A valine on one strand of the target, a dodecin domain-containing protein, is touched by both chains of the starting antibody Fv. Beside that strand runs a helix rich in acidic side chains.

Target: MPPAKDYVRRRRPSPRITSETAKVIKLVGTSTDSWEDAAQSALDDADETLEGITGIEIESQTADVQDGRIQEYTTTIHVSFGLQR

Starting design: VH: EVQLVESGGGLVKPGGSLKLSCAASGFTFSSKAMSWVRQTPEKRLEWVAMIFRSEDNKYYPDSVKGRFTISRDNAKNTLYLQMSSLRSEDTAMYYCARQAHALAFKYWGQGTLVTVSS VL: DIQMTQSPASQSASLGESVTITCLASQTIDFLLAWYQQKPGKSPQLLIYAADELADGVPSRFSGSGSGTKFSFKISSLQAEDFVSYYCQQSRSYPYTFGGGTKLEIK

Predicted complex (target, then binder):
Amino acid sequence: MPPAKDYVRRRRPSPRITSETAKVIKLVGTSTDSWEDAAQSALDDADETLEGITGIEIESQTADVQDGRIQEYTTTIHVSFGLQR
Amino acid sequence: EVQLVESGGGLVKPGGSLKLSCAASGFTFSSKAMSWVRQTPEKRLEWVAMIFRSEDNKYYPDSVKGRFTISRDNAKNTLYLQMSSLRSEDTAMYYCARQAHALAFKYWGQGTLVTVSS
Amino acid sequence: DIQMTQSPASQSASLGESVTITCLASQTIDFLLAWYQQKPGKSPQLLIYAADELADGVPSRFSGSGSGTKFSFKISSLQAEDFVSYYCQQSRSYPYTFGGGTKLEIK
């Protein structure tokens, strides 16, 4: 069942555990717009200090609610990055 | 490197007003939430304002709500704190701060001193 | 508001000893606790975030632990420069709040 070559596939790279040492750190981002923007905020913070980021995993998505309305989104991510030879 | 430089502190009488500034550099200022944190003469730390990257989203503790206004000018990479109806308990070193990682205040300016005294 | 109760307020210790500082939150803050060091005349400096993650460039003799409401911060093998002040801070809920601080003094 291989996909036809006419499709543009967006492959999600898996961490390359077998050929590189990978590390994972926990980060939290917030946003008034969305959980996705909160995750990007956390990832942007990681990008300031880390090299070789290979992926993220969402641990949790929460929101503060006031008067029946979401006020702030919070996303906790685990960021993986490889140690290169 | 991230740099935050506060200015605008000084001596002011009770009931007076003062506007603090924080010049930011070394990061994309317009994409980051920013805060003001103060330290009293008794060395207590108190968060006093936060503004999200949208100027419409602002948070304050009850102790300053209605008297302080946080704002930002993204074109000038500058954060502001407009303080009014100042009281003696507002005497503190005021720090500009930015969160990173798990919402910790990773970046701090050097502070600007505000003294409210008769 | 979440009250952060930090203890002790002051602690004497000798070079090479270990000390532990505790923060209690009045309600759960999950893991959203940071520890700061503050030298006289300087702004606070982040040491630990997310309760137990060491900030970049911070020596490994500093460590943190805990979750929920009880958190500990430990300095192993105290160096002369460690005899300064330390604060915890929660970022779970507005308003963000700090512990009252701990001043570490050389014996």

That valine is V28. Antibody residues are marked heavy or light and numbered sequentially along each chain; unmarked residues are the target's. Every structure and outcome here is computed, and none is measured. Each variant is compared with the parent sequence, the best design so far.

## Variant 1

Problem: Heavy K32 forms salt bridges with D45 and E48, and heavy A102 rests on V28. Light Y49 grazes I25, K26 and L27, and light Y94 hydrogen-bonds to E72. Do heavy K32→Y and A102→I with light Y49→F and Y94→L compromise binding?

Solution: Yes, predicted binding suffers, and no reliable pose emerges. Losing polar partners for the target's acids may contribute. The parent stays.

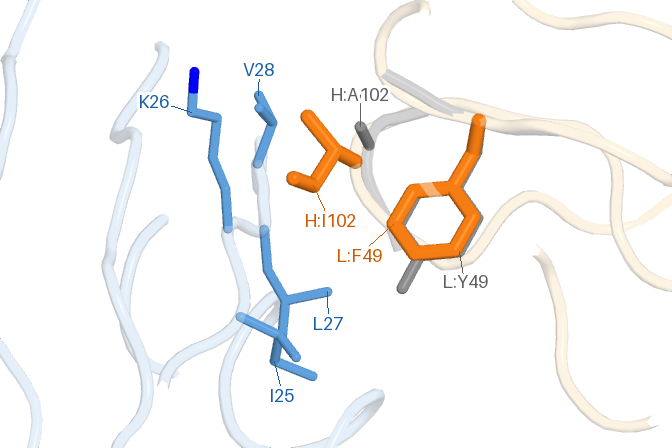
Heavy A102→I and light Y49→F in the parent's pose near I25, K26, L27 and V28, with old side chains gray, new ones orange and target residues blue. Each close-up shows one of several predicted models, with close polar atoms joined by dashes; some don't hold up in repeat predictions, and the text doesn't count them.

## Variant 2

Problem: Heavy F52 lies against S31, T32 and E72, while heavy Y107 brushes E48. Do heavy F52→R and Y107→G make the association less stable?

Solution: Yes, the modelled association is far less stable, with no dependable pose. Both swaps remove a ring that may supply packing, and both are discarded.

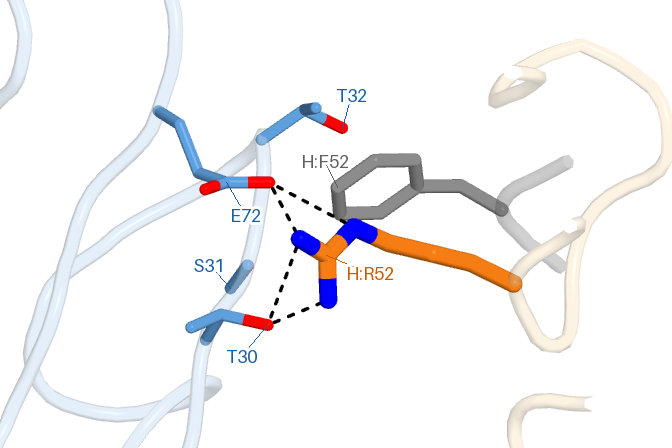
Heavy F52→R with T30, S31, T32 and E72.

## Variant 3

Problem: Heavy N57 hydrogen-bonds to T32. Heavy H101, in CDR-H3, touches L27 and makes a backbone hydrogen bond with V28. What do heavy N57→R and H101→Y do to binding?

Solution: They weaken predicted binding and leave the pose uncertain. The larger side chains may fit poorly, and the parent stays.

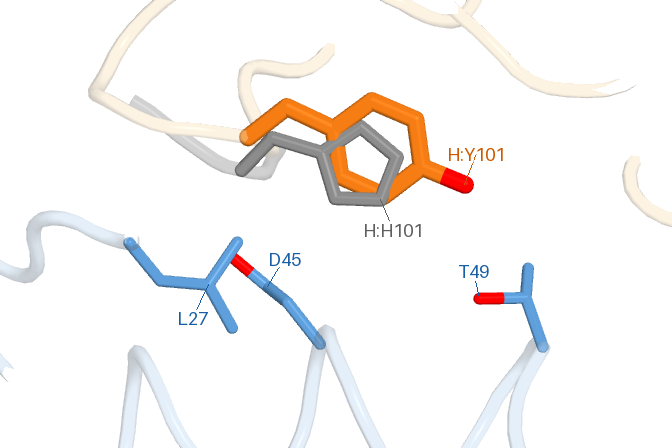
Heavy H101→Y in the parent's pose, with L27, D45 and T49.

## Variant 4

Problem: Heavy N57 contacts T32, heavy H101 contacts L27 and V28, and heavy Q99 skims D45. Light S91 has no steady partner. Do heavy N57→H, Q99→R and H101→I with light S91→T compromise binding?

Solution: No, the prediction improves greatly, and this becomes the parent sequence. Heavy I101 nestles among L27, A46, T49 and L50, where strand meets helix, a largely nonpolar patch that plausibly suits isoleucine. Heavy R99 hydrogen-bonds to T30, heavy H57 rests on T32, and light T91 has no lasting contact. Heavy K106 and light Y49 engage T49, and light F31 reaches L27, while heavy A102 leaves V28. No single swap can take the credit.

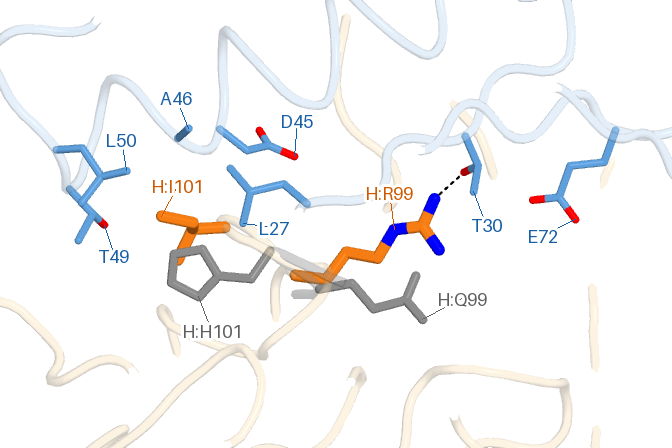
Heavy H101→I and Q99→R with L27, T30, D45, A46, T49, L50 and E72.

## Variant 5

Problem: Heavy R99 hydrogen-bonds to T30. Does heavy R99→N make the association less stable?

Solution: Yes, computed stability falls sharply, and no trustworthy pose remains. Asparagine can hydrogen-bond but is uncharged and probably too short to reach T30. Arginine stays.

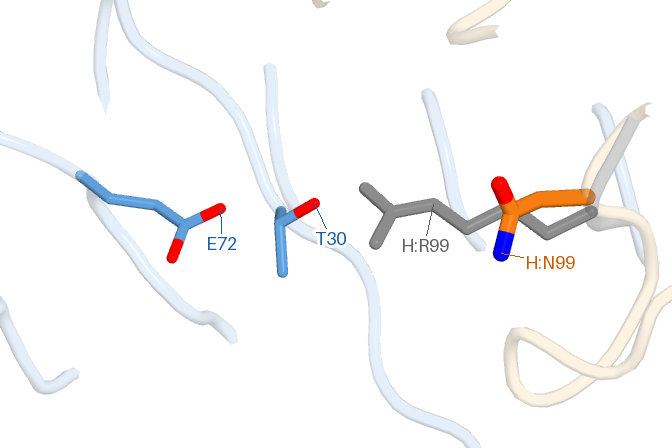
Heavy R99→N with T30 and E72.

## Variant 6

Problem: Heavy R53 forms salt bridges with D33 and D37, as heavy R98 does with D45 and E48. Light Y49 touches T49, and light Y94 bonds to E72. What do heavy R53→L and R98→H with light Y49→N and Y94→N do to binding?

Solution: They greatly weaken predicted binding, and the pose shifts. Heavy L53, heavy H98 and light N49 find no steady partners. Light N94 hydrogen-bonds to D64 and Q66, and heavy R99 trades T30 for E72. These new contacts apparently cannot replace the old ones, and the parent stays.

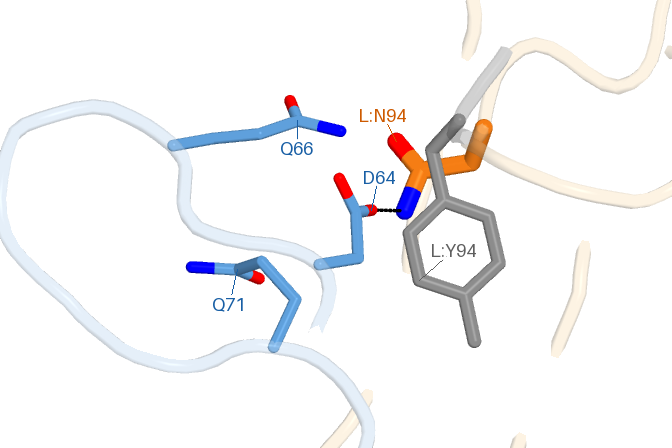
Light Y94→N with D64, Q66 and Q71, the parent overlaid on the variant's pose.

## Variant 7

Problem: Heavy S54, in CDR-H2, has no steady target contact. Does heavy S54→D compromise binding?

Solution: No, it is a predicted improvement and joins the parent sequence. Heavy D54 hydrogen-bonds to T32, a loop residue whose hydroxyl is a natural partner for a carboxylate. Farther away, light E53 pairs with K23 and light D56 touches T49, so a small resettling of the interface may also help.

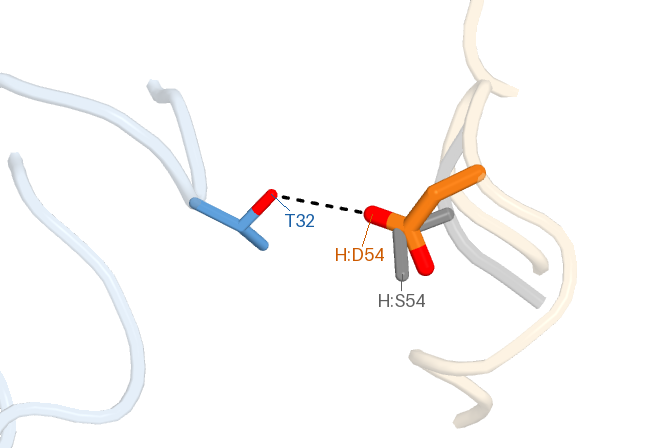
Heavy S54→D with T32.

## Variant 8

Problem: Light F31 covers K26, L27, V28 and T76. Heavy R99 bonds to T30, light Y49 meets T49, and light Y94 bonds to E72. Do heavy R99→G with light F31→L, Y49→F and Y94→Q make the association less stable?

Solution: Yes, it is predicted to be much less stable, with no convincing pose. Losing heavy R99 could suffice, given variant 5, so little is learned about the other swaps. None is kept.

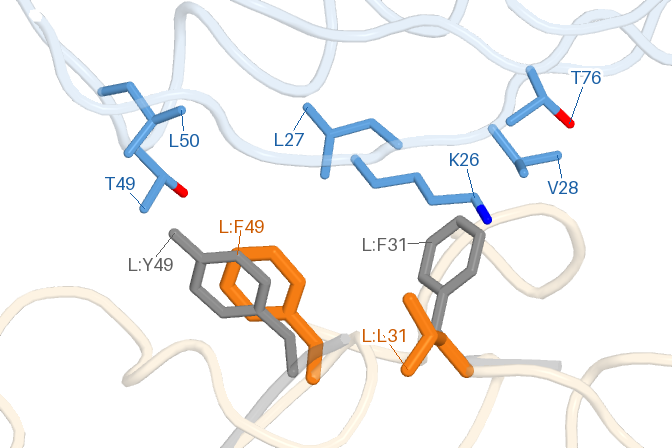
Light F31→L and Y49→F in the parent's pose, with K26, L27, V28, T49, L50 and T76.

## Variant 9

Problem: Heavy Y59 grazes Q71 and E72. Heavy R99, light Y49 and light Y94 still meet T30, T49 and E72, respectively. What do heavy Y59→T and R99→L with light Y49→W and Y94→M do to binding?

Solution: Modelled binding weakens greatly, so the parent stays. Light W49 spreads over I25, T49 and L50, but heavy T59 loses contact, heavy L99 only brushes D45, and light M94 scarcely reaches E72. The added packing seems unable to offset the lost hydrogen bonds, including heavy K106's to T49.

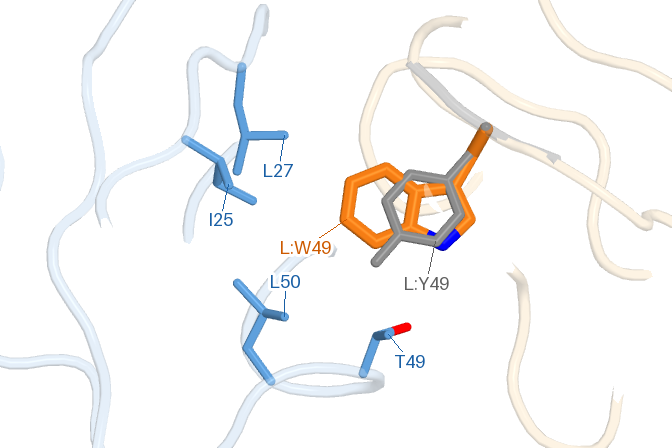
Light Y49→W with I25, L27, T49 and L50, the parent overlaid on the variant's pose.

## Variant 10

Problem: Heavy K32 pairs with D45 and E48. Light F31 and light L32 share V28, and light D56 touches T49. Do heavy K32→R with light F31→T, L32→Y and D56→E compromise binding?

Solution: Yes, severely in the prediction, and the parent stays. Heavy R32 keeps the salt bridges and light Y32 keeps V28, but light E56 barely meets T49 and light T31 has only a hydrogen bond to K26. Heavy I101 slips off A46 and L50, and heavy K106 loses its bond to T49. Reduced nonpolar packing is a likely cause.

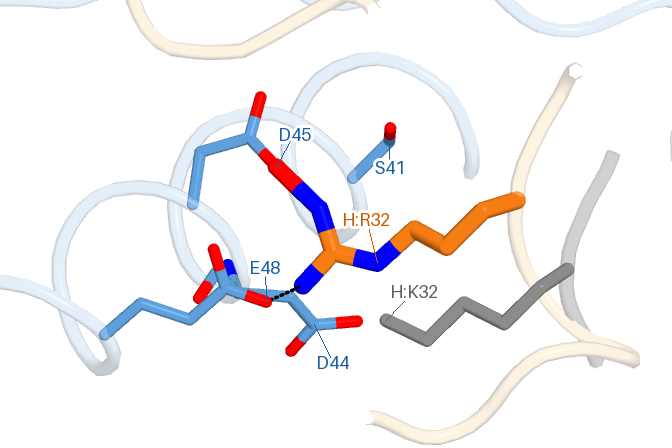
Heavy K32→R with S41, D44, D45 and E48.

## Variant 11

Problem: Light F31, in CDR-L1, lies across K26, L27, V28 and T76. Does light F31→E make the association less stable?

Solution: Yes, predicted stability drops steeply. Light E31 forms a salt bridge with K26 but gives up the ring's packing. As with threonine, a polar contact seems a poor exchange for covering this strand. Phenylalanine stays.

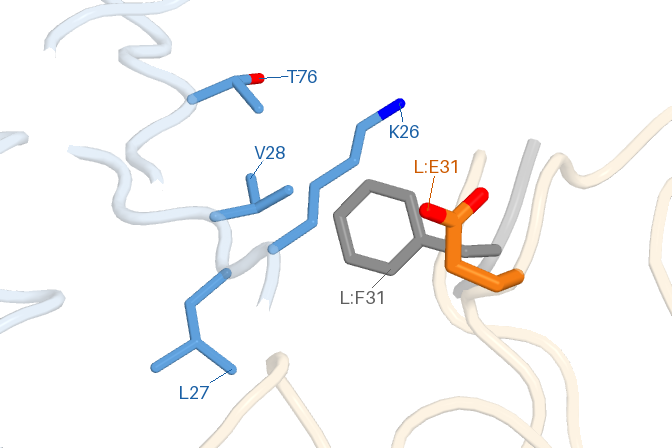
Light F31→E with K26, L27, V28 and T76.

## Variant 12

Problem: Heavy F52 sits against S31, T32 and E72, and heavy R53 pairs with D33 and D37. What do heavy F52→W and R53→Y do to binding?

Solution: They weaken predicted binding greatly, leaving no reliable pose. Tryptophan may crowd the site, and tyrosine cannot form salt bridges. Neither is kept.

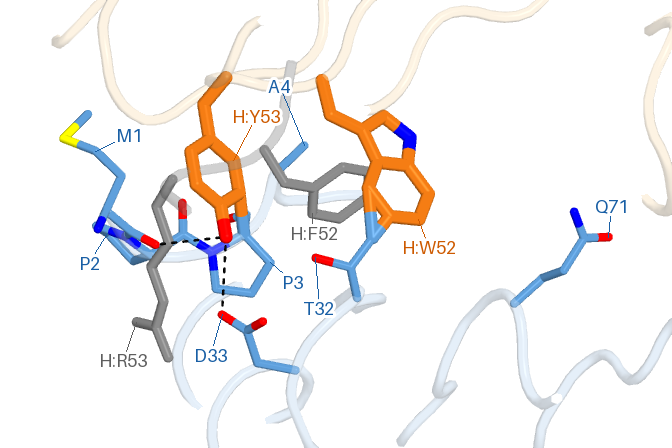
Heavy F52→W and R53→Y with M1, P2, P3, A4, T32, D33 and Q71.

## Variant 13

Problem: Neither heavy E55, in CDR-H2, nor light R92, in CDR-L3, steadily touches the target. Do heavy E55→G and light R92→E compromise binding?

Solution: No, computed binding improves, and both enter the parent sequence. Neither new residue makes a lasting contact. Heavy K106 gains a hydrogen bond to the E48 backbone, while light F31 loses T76. These contacts do not clearly explain the gain.

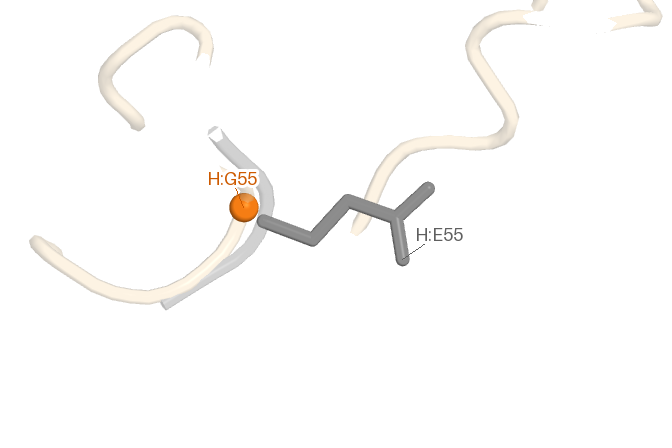
Heavy E55→G, with no target residue near enough to draw.

## Variant 14

Problem: Heavy R98 forms salt bridges with D45 and E48 on the helix. Does heavy R98→N make the association less stable?

Solution: Yes, the modelled association is far less stable. Heavy N98 has no steady partner. Heavy K32 picks up E48, but heavy A100 loses D45, heavy Y107 its bond to E48, and heavy R53 its bridge to D33. A long, positive side chain appears to anchor the antibody here, so arginine stays.

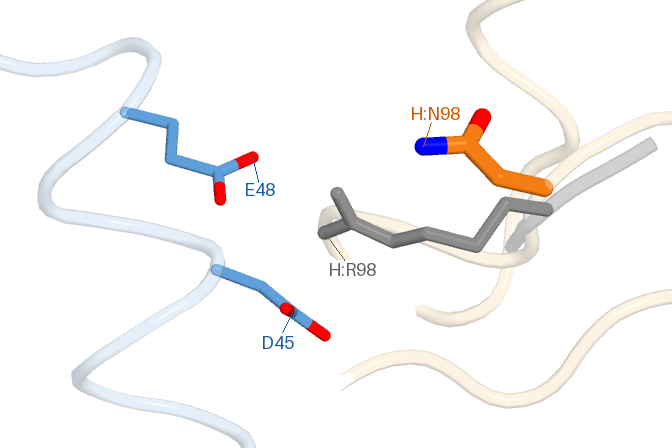
Heavy R98→N with D45 and E48.

## Variant 15

Problem: Heavy R99 still hydrogen-bonds to T30. What does heavy R99→H do to binding?

Solution: It greatly weakens predicted binding, and the pose becomes uncertain. Histidine is shorter and mostly neutral, so it probably lacks the reach or charge needed, like the other replacements tried. The parent stays.

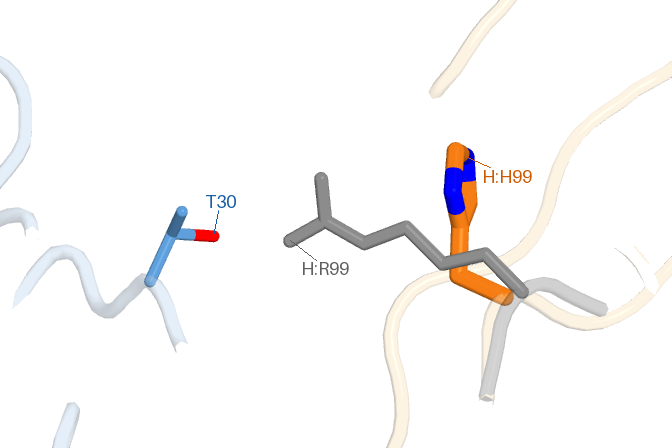
Heavy R99→H in the parent's pose, with T30.

## What the target favors

Variant 13 is the best design, with a confidently modelled interface and far better predicted binding than the start. It carries heavy S54→D, E55→G, N57→H, Q99→R and H101→I, with light S91→T and R92→E.

Final design: VH: EVQLVESGGGLVKPGGSLKLSCAASGFTFSSKAMSWVRQTPEKRLEWVAMIFRDGDHKYYPDSVKGRFTISRDNAKNTLYLQMSSLRSEDTAMYYCARRAIALAFKYWGQGTLVTVSS VL: DIQMTQSPASQSASLGESVTITCLASQTIDFLLAWYQQKPGKSPQLLIYAADELADGVPSRFSGSGSGTKFSFKISSLQAEDFVSYYCQQTESYPYTFGGGTKLEIK

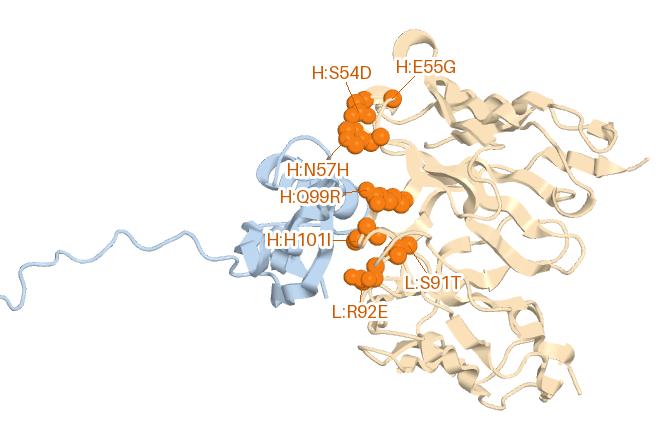
The final complex, with the target pale blue, the antibody pale orange and side chains that differ from the start as orange spheres.

The predictions favor long, positive side chains facing the target's acids: heavy R98 at D45 and E48, supported by heavy K32, and heavy R53 at D33 and D37. They also favor heavy R99 reaching T30. Single swaps support the arginines at heavy 98 and 99, while the case for heavy 53 rests on combined swaps.

Around L27 and V28, they favor nonpolar cover: a ring at light 31, leucines at light 32 and heavy 103, and isoleucine at heavy 101 extending toward A46, T49 and L50. Heavy F52 packs near T32, and light Y94 hydrogen-bonds to E72. Aspartate at heavy 54 helps in the prediction, although its bond to T32 is not among the final contacts.

The models argue against shortening or neutralizing those arginines, and against trading light F31's packing for a polar contact, even a salt bridge.